Q: What are the sequences?

A: The target is a molybdopterin-guanine dinucleotide biosynthesis protein from Propionibacteriaceae, possibly just one domain: MPHEDSPEKLARMHTWLDLVATEAGVEPEALAANQDALLDLISTVAHGPSRPGAPLTAFLVGVAVGRGADAADLIGRVDRLAAQTPS

The starting antibody Fv, numbered sequentially along each chain, is: VH: EVQLLESGGGLVQPGGSLRLSCAASGFTFSSSRMSWVRQAPGKGLEWVSTISYDGITTYDAESVKGRFTISRDNSKNTLYLQMNSLRAEDTAVYYCAKIPNYLDDFDYLNYSDPWGQGTLVTVSS VL: QSALTQPRSVSGSPGQSVTISCTGTRSDVRNLHNVSWYQQHPGKAPKVIIYDVSKRPSGVPDRFSGSKSGNTASLTISGLQAEDEADYYCSAKVLGQYLFGGGTKVTVL

This is the structural model for those sequences.
Amino acid sequence: MPHEDSPEKLARMHTWLDLVATEAGVEPEALAANQDALLDLISTVAHGPSRPGAPLTAFLVGVAVGRGADAADLIGRVDRLAAQTPS
Amino acid sequence: EVQLLESGGGLVQPGGSLRLSCAASGFTFSSSRMSWVRQAPGKGLEWVSTISYDGITTYDAESVKGRFTISRDNSKNTLYLQMNSLRAEDTAVYYCAKIPNYLDDFDYLNYSDPWGQGTLVTVSS
Amino acid sequence: QSALTQPRSVSGSPGQSVTISCTGTRSDVRNLHNVSWYQQHPGKAPKVIIYDVSKRPSGVPDRFSGSKSGNTASLTISGLQAEDEADYYCSAKVLGQYLFGGGTKVTVL
Repeated sequence: MPHEDSPEKLARMHTWLDLVATEAGVEPEALAANQDALLDLISTVAHGPSRPGAPLTAFLVGVAVGRGADAADLIGRVDRLAAQTPS
Repeated sequence: EVQLLESGGGLVQPGGSLRLSCAASGFTFSSSRMSWVRQAPGKGLEWVSTISYDGITTYDAESVKGRFTISRDNSKNTLYLQMNSLRAEDTAVYYCAKIPNYLDDFDYLNYSDPWGQGTLVTVSS
Repeated sequence: QSALTQPRSVSGSPGQSVTISCTGTRSDVRNLHNVSWYQQHPGKAPKVIIYDVSKRPSGVPDRFSGSKSGNTASLTISGLQAEDEADYYCSAKVLGQYLFGGGTKVTVL
């Protein structure tokens, strides 16, 4: 079955993430700049190395970025690591 | 029915510029990732560039990076490709294609469906 | 050279099965966690026939099947019909970049 876009799911996601950003005291711009790449990374991890590890991978990336790592560079390196790792 | 219609192709000299457009209808354009894929005459498919649904994130093939810029105007349901510093090897049919957005269970699908009919760009003296 | 290697052509008679391979040659596509296959008839735009290794979009006949083993994905067309004569491309994604194989022409004898 072809995958259908879901504008309602996207809108609901944004509403939820705005609430989370407010609660965490984080500027939403940090997520907006990395959202597409993180969604892709999490999908790659879930379909390859580890589905339960996928959200935890995002957490580890966030910790490193909070300590000064460049988000785009790190996401790319972890994505390549996931692509090189057998299921 | 989902439709994608490319326009803006034509004959251009090396070093020149063109802007391609892709008019979209039949789906929520602002919820879909979009891409450009090209095919030189008699050759295979070559990915060119991809843009996120909100336009914030773009990806370019190495062969076009710095010369081509993908963009979108969600209020006009239109995808664009600005092509600068054109070379003979850029001669190809350029297809606009839709990529599904994220839905469930960490699925962020990576296929293109549908594709437009394409617009021909010829770079020649 | 292409990061996804396909045979240039394969052929079969009506009713037979043909299989097209797609082998990841770079380390970042070696495991092929996610592969799509496209069919392209002459003069037409490509159409997706397999995604996520083995899933068929609605409207694609079940004689098209996909699988993978190690660094190689496969498209199998069983019950080969004249309209299956086309070019077939595999595709994979590595963080925002899409890769296509060189394409395989299927000839129905």

Q: Where is the site?

A: It spans the target's N-terminal segment, a helical stretch including D36, D40 and H47, and the C-terminal end. All structures and effects here are predictions, not measurements.

Q: What does heavy-chain I56W do, in CDR-H2?

A: I56 rests against target A32. The mutant is predicted to bind worse. Tryptophan reaches only that same alanine while light-chain contacts with target P86 disappear, so the bulk seems to buy nothing.

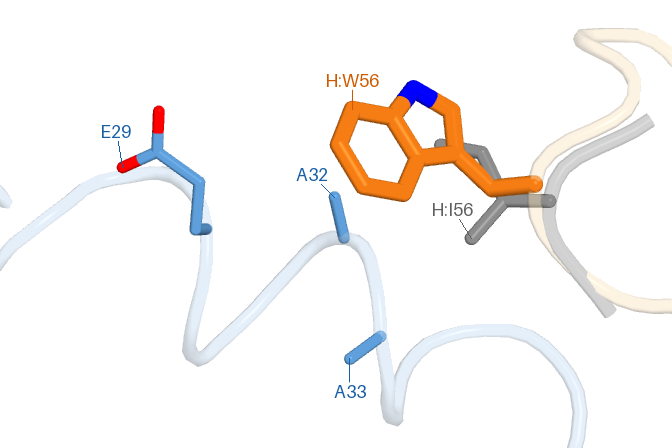
Heavy-chain I56W near target E29, A32 and A33, with the old side chain gray, the new orange and target residues blue. Throughout, dashed lines are the polar contacts of just the one model drawn; a bond that most other predictions lack is treated as absent in the text.

Q: And heavy-chain S52K?

A: S52 lies against target D36. Predicted binding is worse. Lysine only grazes D36 and the pose shifts, suggesting too little room for a long side chain.

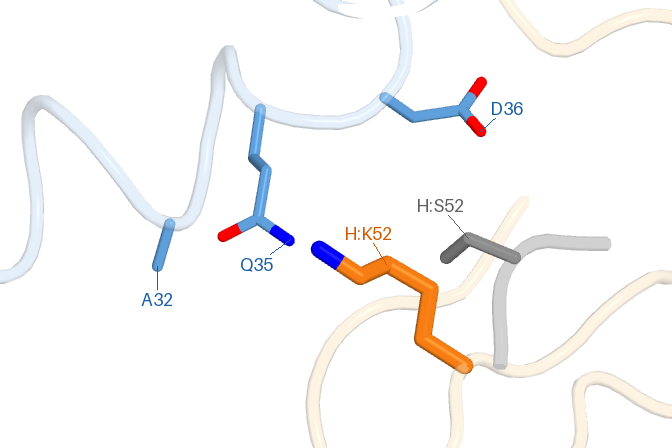
Heavy-chain S52K with target A32, Q35 and D36.

Q: What about heavy-chain D104E with light-chain H33Y?

A: D104, in CDR-H3, forms a salt bridge with target K9. H33, in CDR-L1, touches target G48, P49, A83 and P86 and hydrogen-bonds to the A82 and T85 backbone. The pair is predicted to bind about the same. The bridge and the A82 bond go, perhaps offset by tyrosine reaching target T44 and H47.

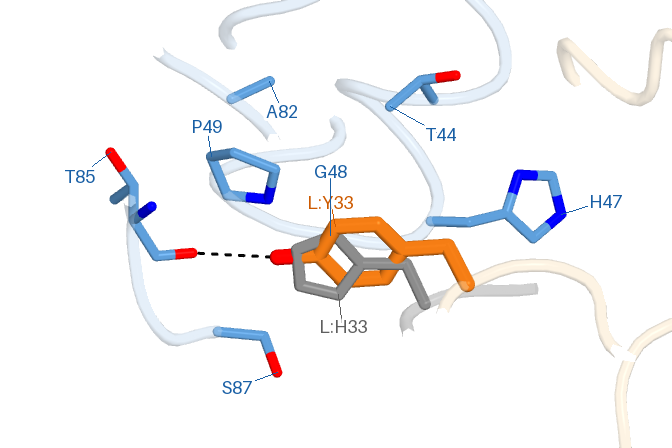
Light-chain H33Y amid target T44, H47, G48, P49, A82 and T85.

Q: How does heavy-chain Y53I fare?

A: Y53 touches target L10 and hydrogen-bonds to H14 and Q35. The prediction is worse binding. Isoleucine keeps L10 but has no hydroxyl, and the lost bonds probably explain the drop.

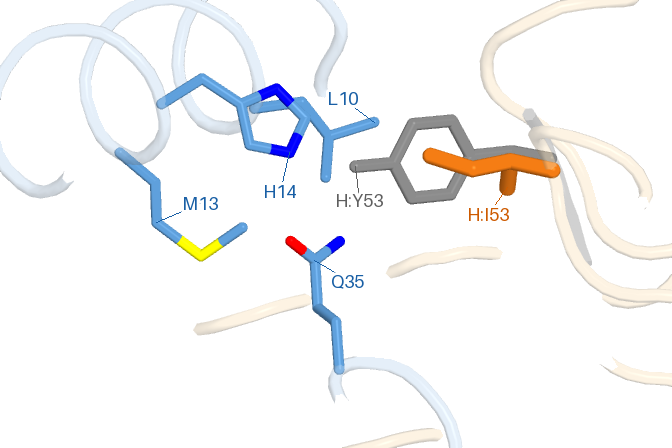
Heavy-chain Y53I with target L10, M13, H14 and Q35.

Q: What about heavy-chain T28W and R33K, both in CDR-H1?

A: T28 touches target P7, and R33 just brushes D36. This mutant is predicted to bind better and becomes the current lead. Tryptophan covers target D5, S6 and P7, while lysine forms salt bridges with D36 and D40. Either could account for the gain.

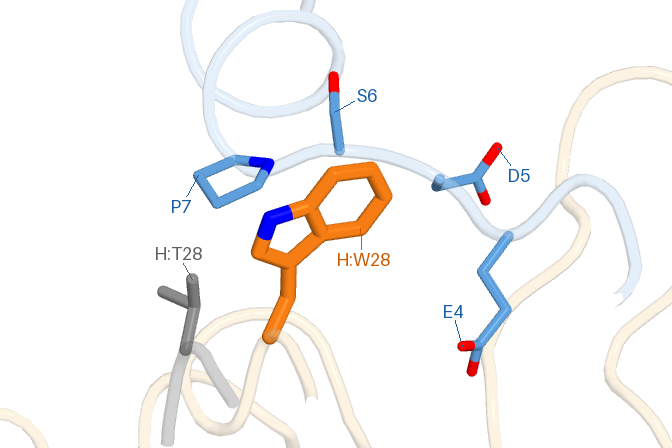
Heavy-chain T28W beside target E4, D5, S6 and P7.

Q: And light-chain D52Y, in CDR-L2?

A: D52 skims target H47. Worse binding is predicted. Tyrosine meets H47 and hydrogen-bonds to target S43, but heavy-chain S31 and light-chain K93 lose contacts, which may outweigh that.

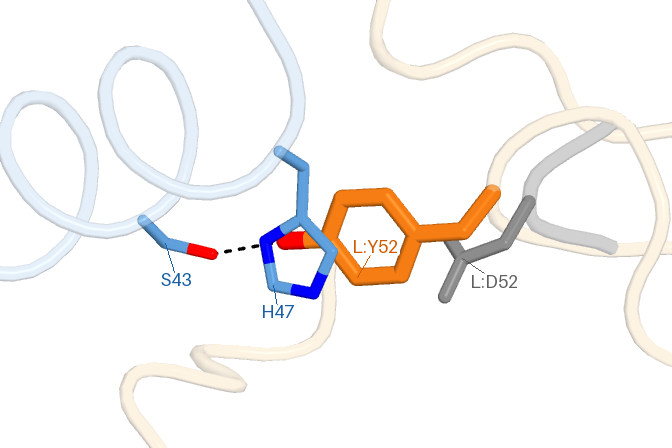
Light-chain D52Y with target S43 and H47.

Q: What does light-chain S27L do?

A: S27 hydrogen-bonds to target Q84. Predicted binding hardly changes. Leucine touches Q84 without the bond, which therefore seems dispensable.

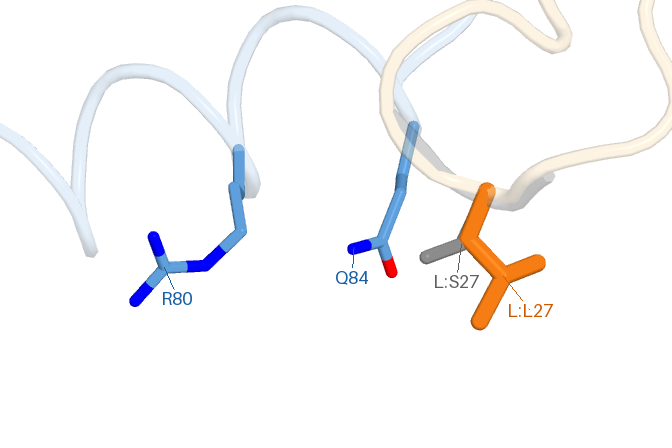
Light-chain S27L near target R80 and Q84.

Q: And heavy-chain L109D, in CDR-H3?

A: In the current lead, L109 has no persistent target contact. The mutant is predicted to bind better and takes over as lead. Aspartate sits against target D40, and like charges hardly explain a gain. A new hydrogen bond from heavy-chain N110 to target S43 hints that the loop settles differently.

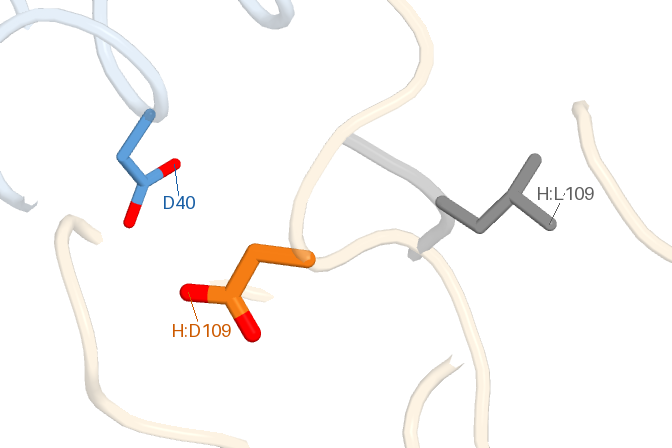
Heavy-chain L109D by target D40, with the old binder laid onto the new pose.

Q: What about heavy-chain Y102N with D105L, in that same loop?

A: Y102 lies along target P2, H3 and E4, and D105 makes a backbone hydrogen bond to R51. Together they are predicted to bind worse. Asparagine only skirts target L39 and D40, while leucine meets I42 and bonds through its backbone to H47. The loop appears rearranged, and this mutant cannot apportion the blame.

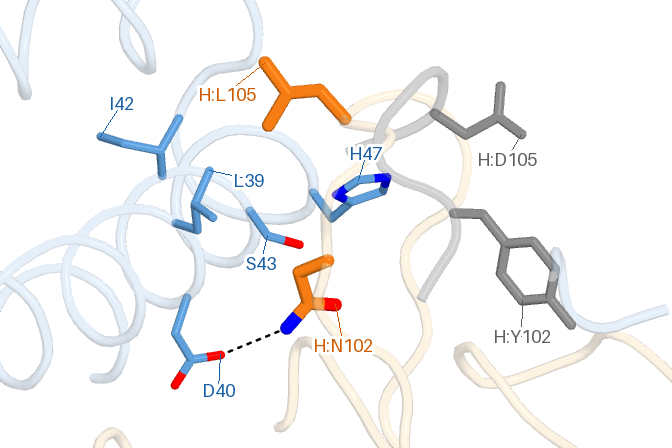
Heavy-chain Y102N and D105L with target L39, D40, I42, S43 and H47, the old binder laid onto the new pose.

Q: And heavy-chain D109G with light-chain N31D?

A: D109 abuts target D40, and N31 hydrogen-bonds to the backbone of target A83 and Q84. Predicted binding is better, making this the current lead. Glycine has no steady contact, D31 keeps only a backbone bond to A83, and heavy-chain K33 regains a lapsed salt bridge with D40. Relieving repulsion may help, though neither mutation is isolated.

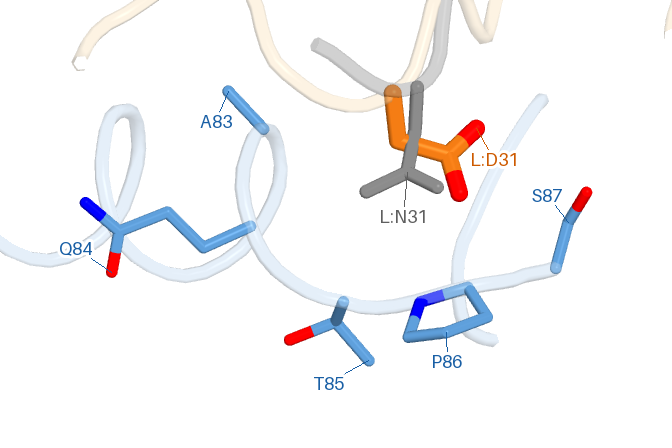
Light-chain N31D beside target A83 through S87.

Q: What happens with heavy-chain W28T and light-chain H33Y?

A: W28 covers target D5 to P7. H33 touches target G48, P49, P86 and S87 and bonds to the A82 and T85 backbone. The mutant is predicted to bind far worse. Threonine keeps only P7, tyrosine moves to target T44 and H47, and heavy-chain S31 loses its contacts. H33Y was tolerated in an earlier pair, so losing tryptophan is suspect, but both ends of the interface suffer.

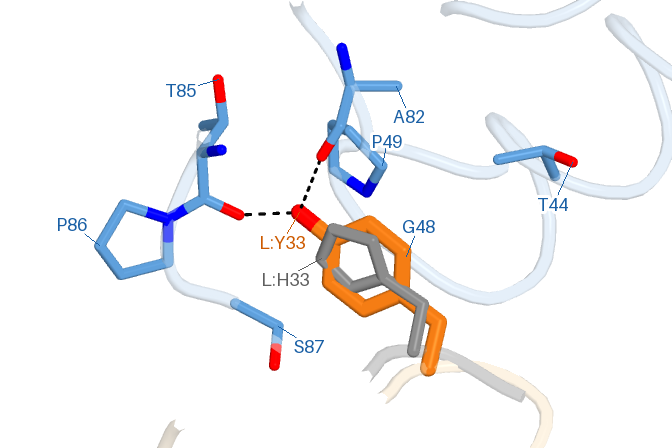
Light-chain H33Y with target T44, G48, P49, A82 and T85 through S87.

Q: How about heavy-chain N101S?

A: N101 shares a backbone-to-backbone hydrogen bond with target D5. Binding is predicted to stay about level. Serine keeps that bond and adds another to D5, so the backbone probably matters most.

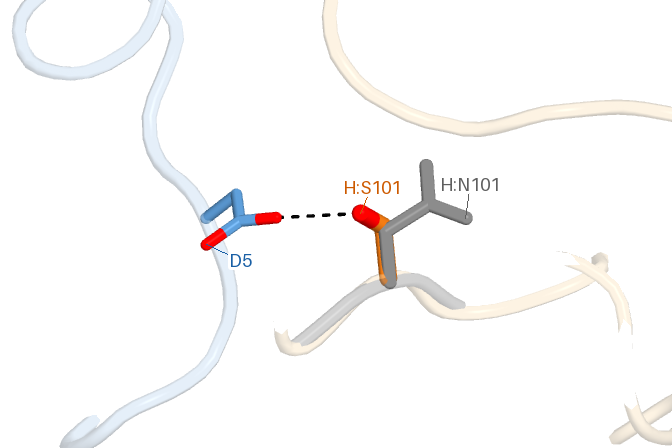
Heavy-chain N101S with target D5.

Q: And light-chain R30F?

A: R30 grazes target A83. No real change in binding is predicted. Phenylalanine is equally peripheral, so neither side chain seems to contribute much.

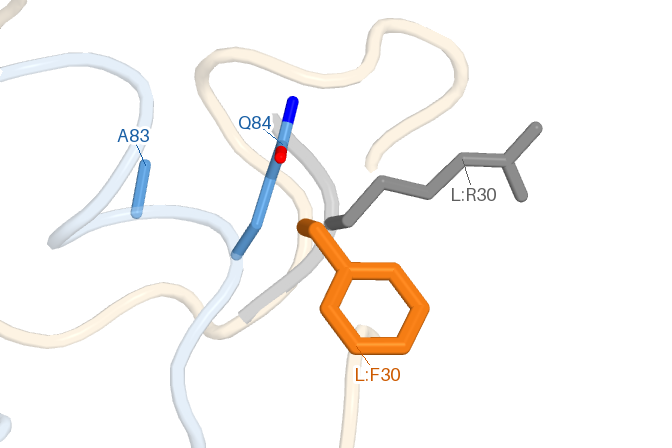
Light-chain R30F near target A83 and Q84.

Q: What about heavy-chain S30D with Y59V?

A: S30 brushes target P7, and Y59 hydrogen-bonds to D36. This pair is predicted to bind worse. Aspartate stays marginal, while valine loses touch with the target. The missing bond is the likelier cause, though the two are not separated.

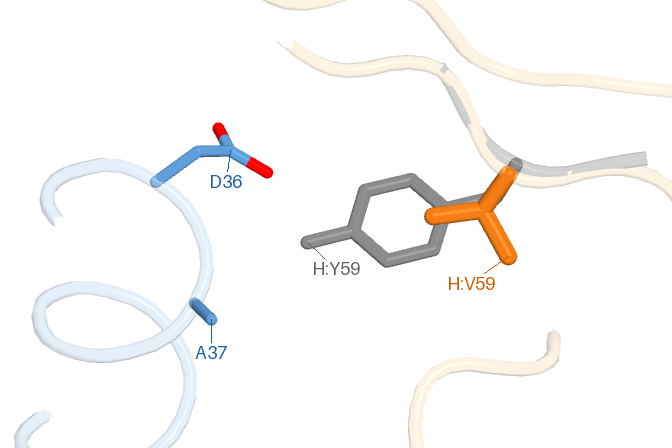
Heavy-chain Y59V with target D36 and A37.

Q: And heavy-chain Y102N alone?

A: Y102 now rests against target H3 and E4. The mutant is predicted to bind better and becomes the current lead. Asparagine still touches H3 and hydrogen-bonds to its backbone, which plausibly suits an amide. That casts suspicion on D105L in the earlier pair, although the lead has changed since.

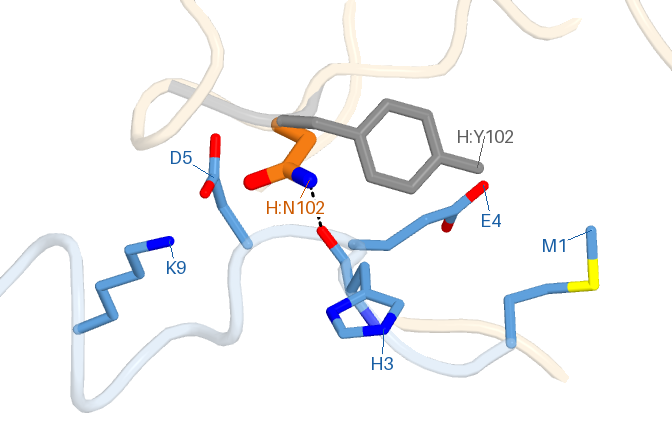
Heavy-chain Y102N among target M1, H3, E4, D5 and K9.

Q: Which design is best overall?

A: That one, carrying heavy-chain T28W, R33K, Y102N and L109G plus light-chain N31D. It is predicted to bind far better than the start, with a confidently modelled interface: VH: EVQLLESGGGLVQPGGSLRLSCAASGFWFSSSKMSWVRQAPGKGLEWVSTISYDGITTYDAESVKGRFTISRDNSKNTLYLQMNSLRAEDTAVYYCAKIPNNLDDFDYGNYSDPWGQGTLVTVSS VL: QSALTQPRSVSGSPGQSVTISCTGTRSDVRDLHNVSWYQQHPGKAPKVIIYDVSKRPSGVPDRFSGSKSGNTASLTISGLQAEDEADYYCSAKVLGQYLFGGGTKVTVL

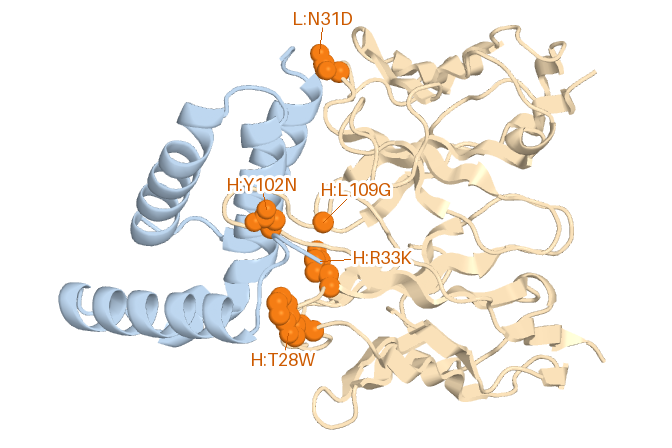
The final complex, target pale blue and binder pale orange, with side chains that differ from the start as orange spheres.

Q: What does this target want from a binder?

A: The predictions favor meeting target D36 and D40 with lysines and hydroxyls: heavy-chain K33, Y59 and Y108, and light-chain K93. At the target's N-terminal end, they favor a broad ring at heavy-chain 28, a small amide at 102 and a tyrosine at 53 bonding to target H14 and Q35. Heavy-chain F106 against target I42, A46 and R51, and light-chain L95 against target A37 and I75, supply hydrophobic contact, though neither is varied.

Light-chain 27 and 30 and heavy-chain 101 tolerate the substitutions tried. The predictions disfavor added bulk at heavy-chain 52 and 56 or light-chain 52, leucine at heavy-chain 109, and removing the hydrogen bonds of heavy-chain Y53 or, less certainly, Y59.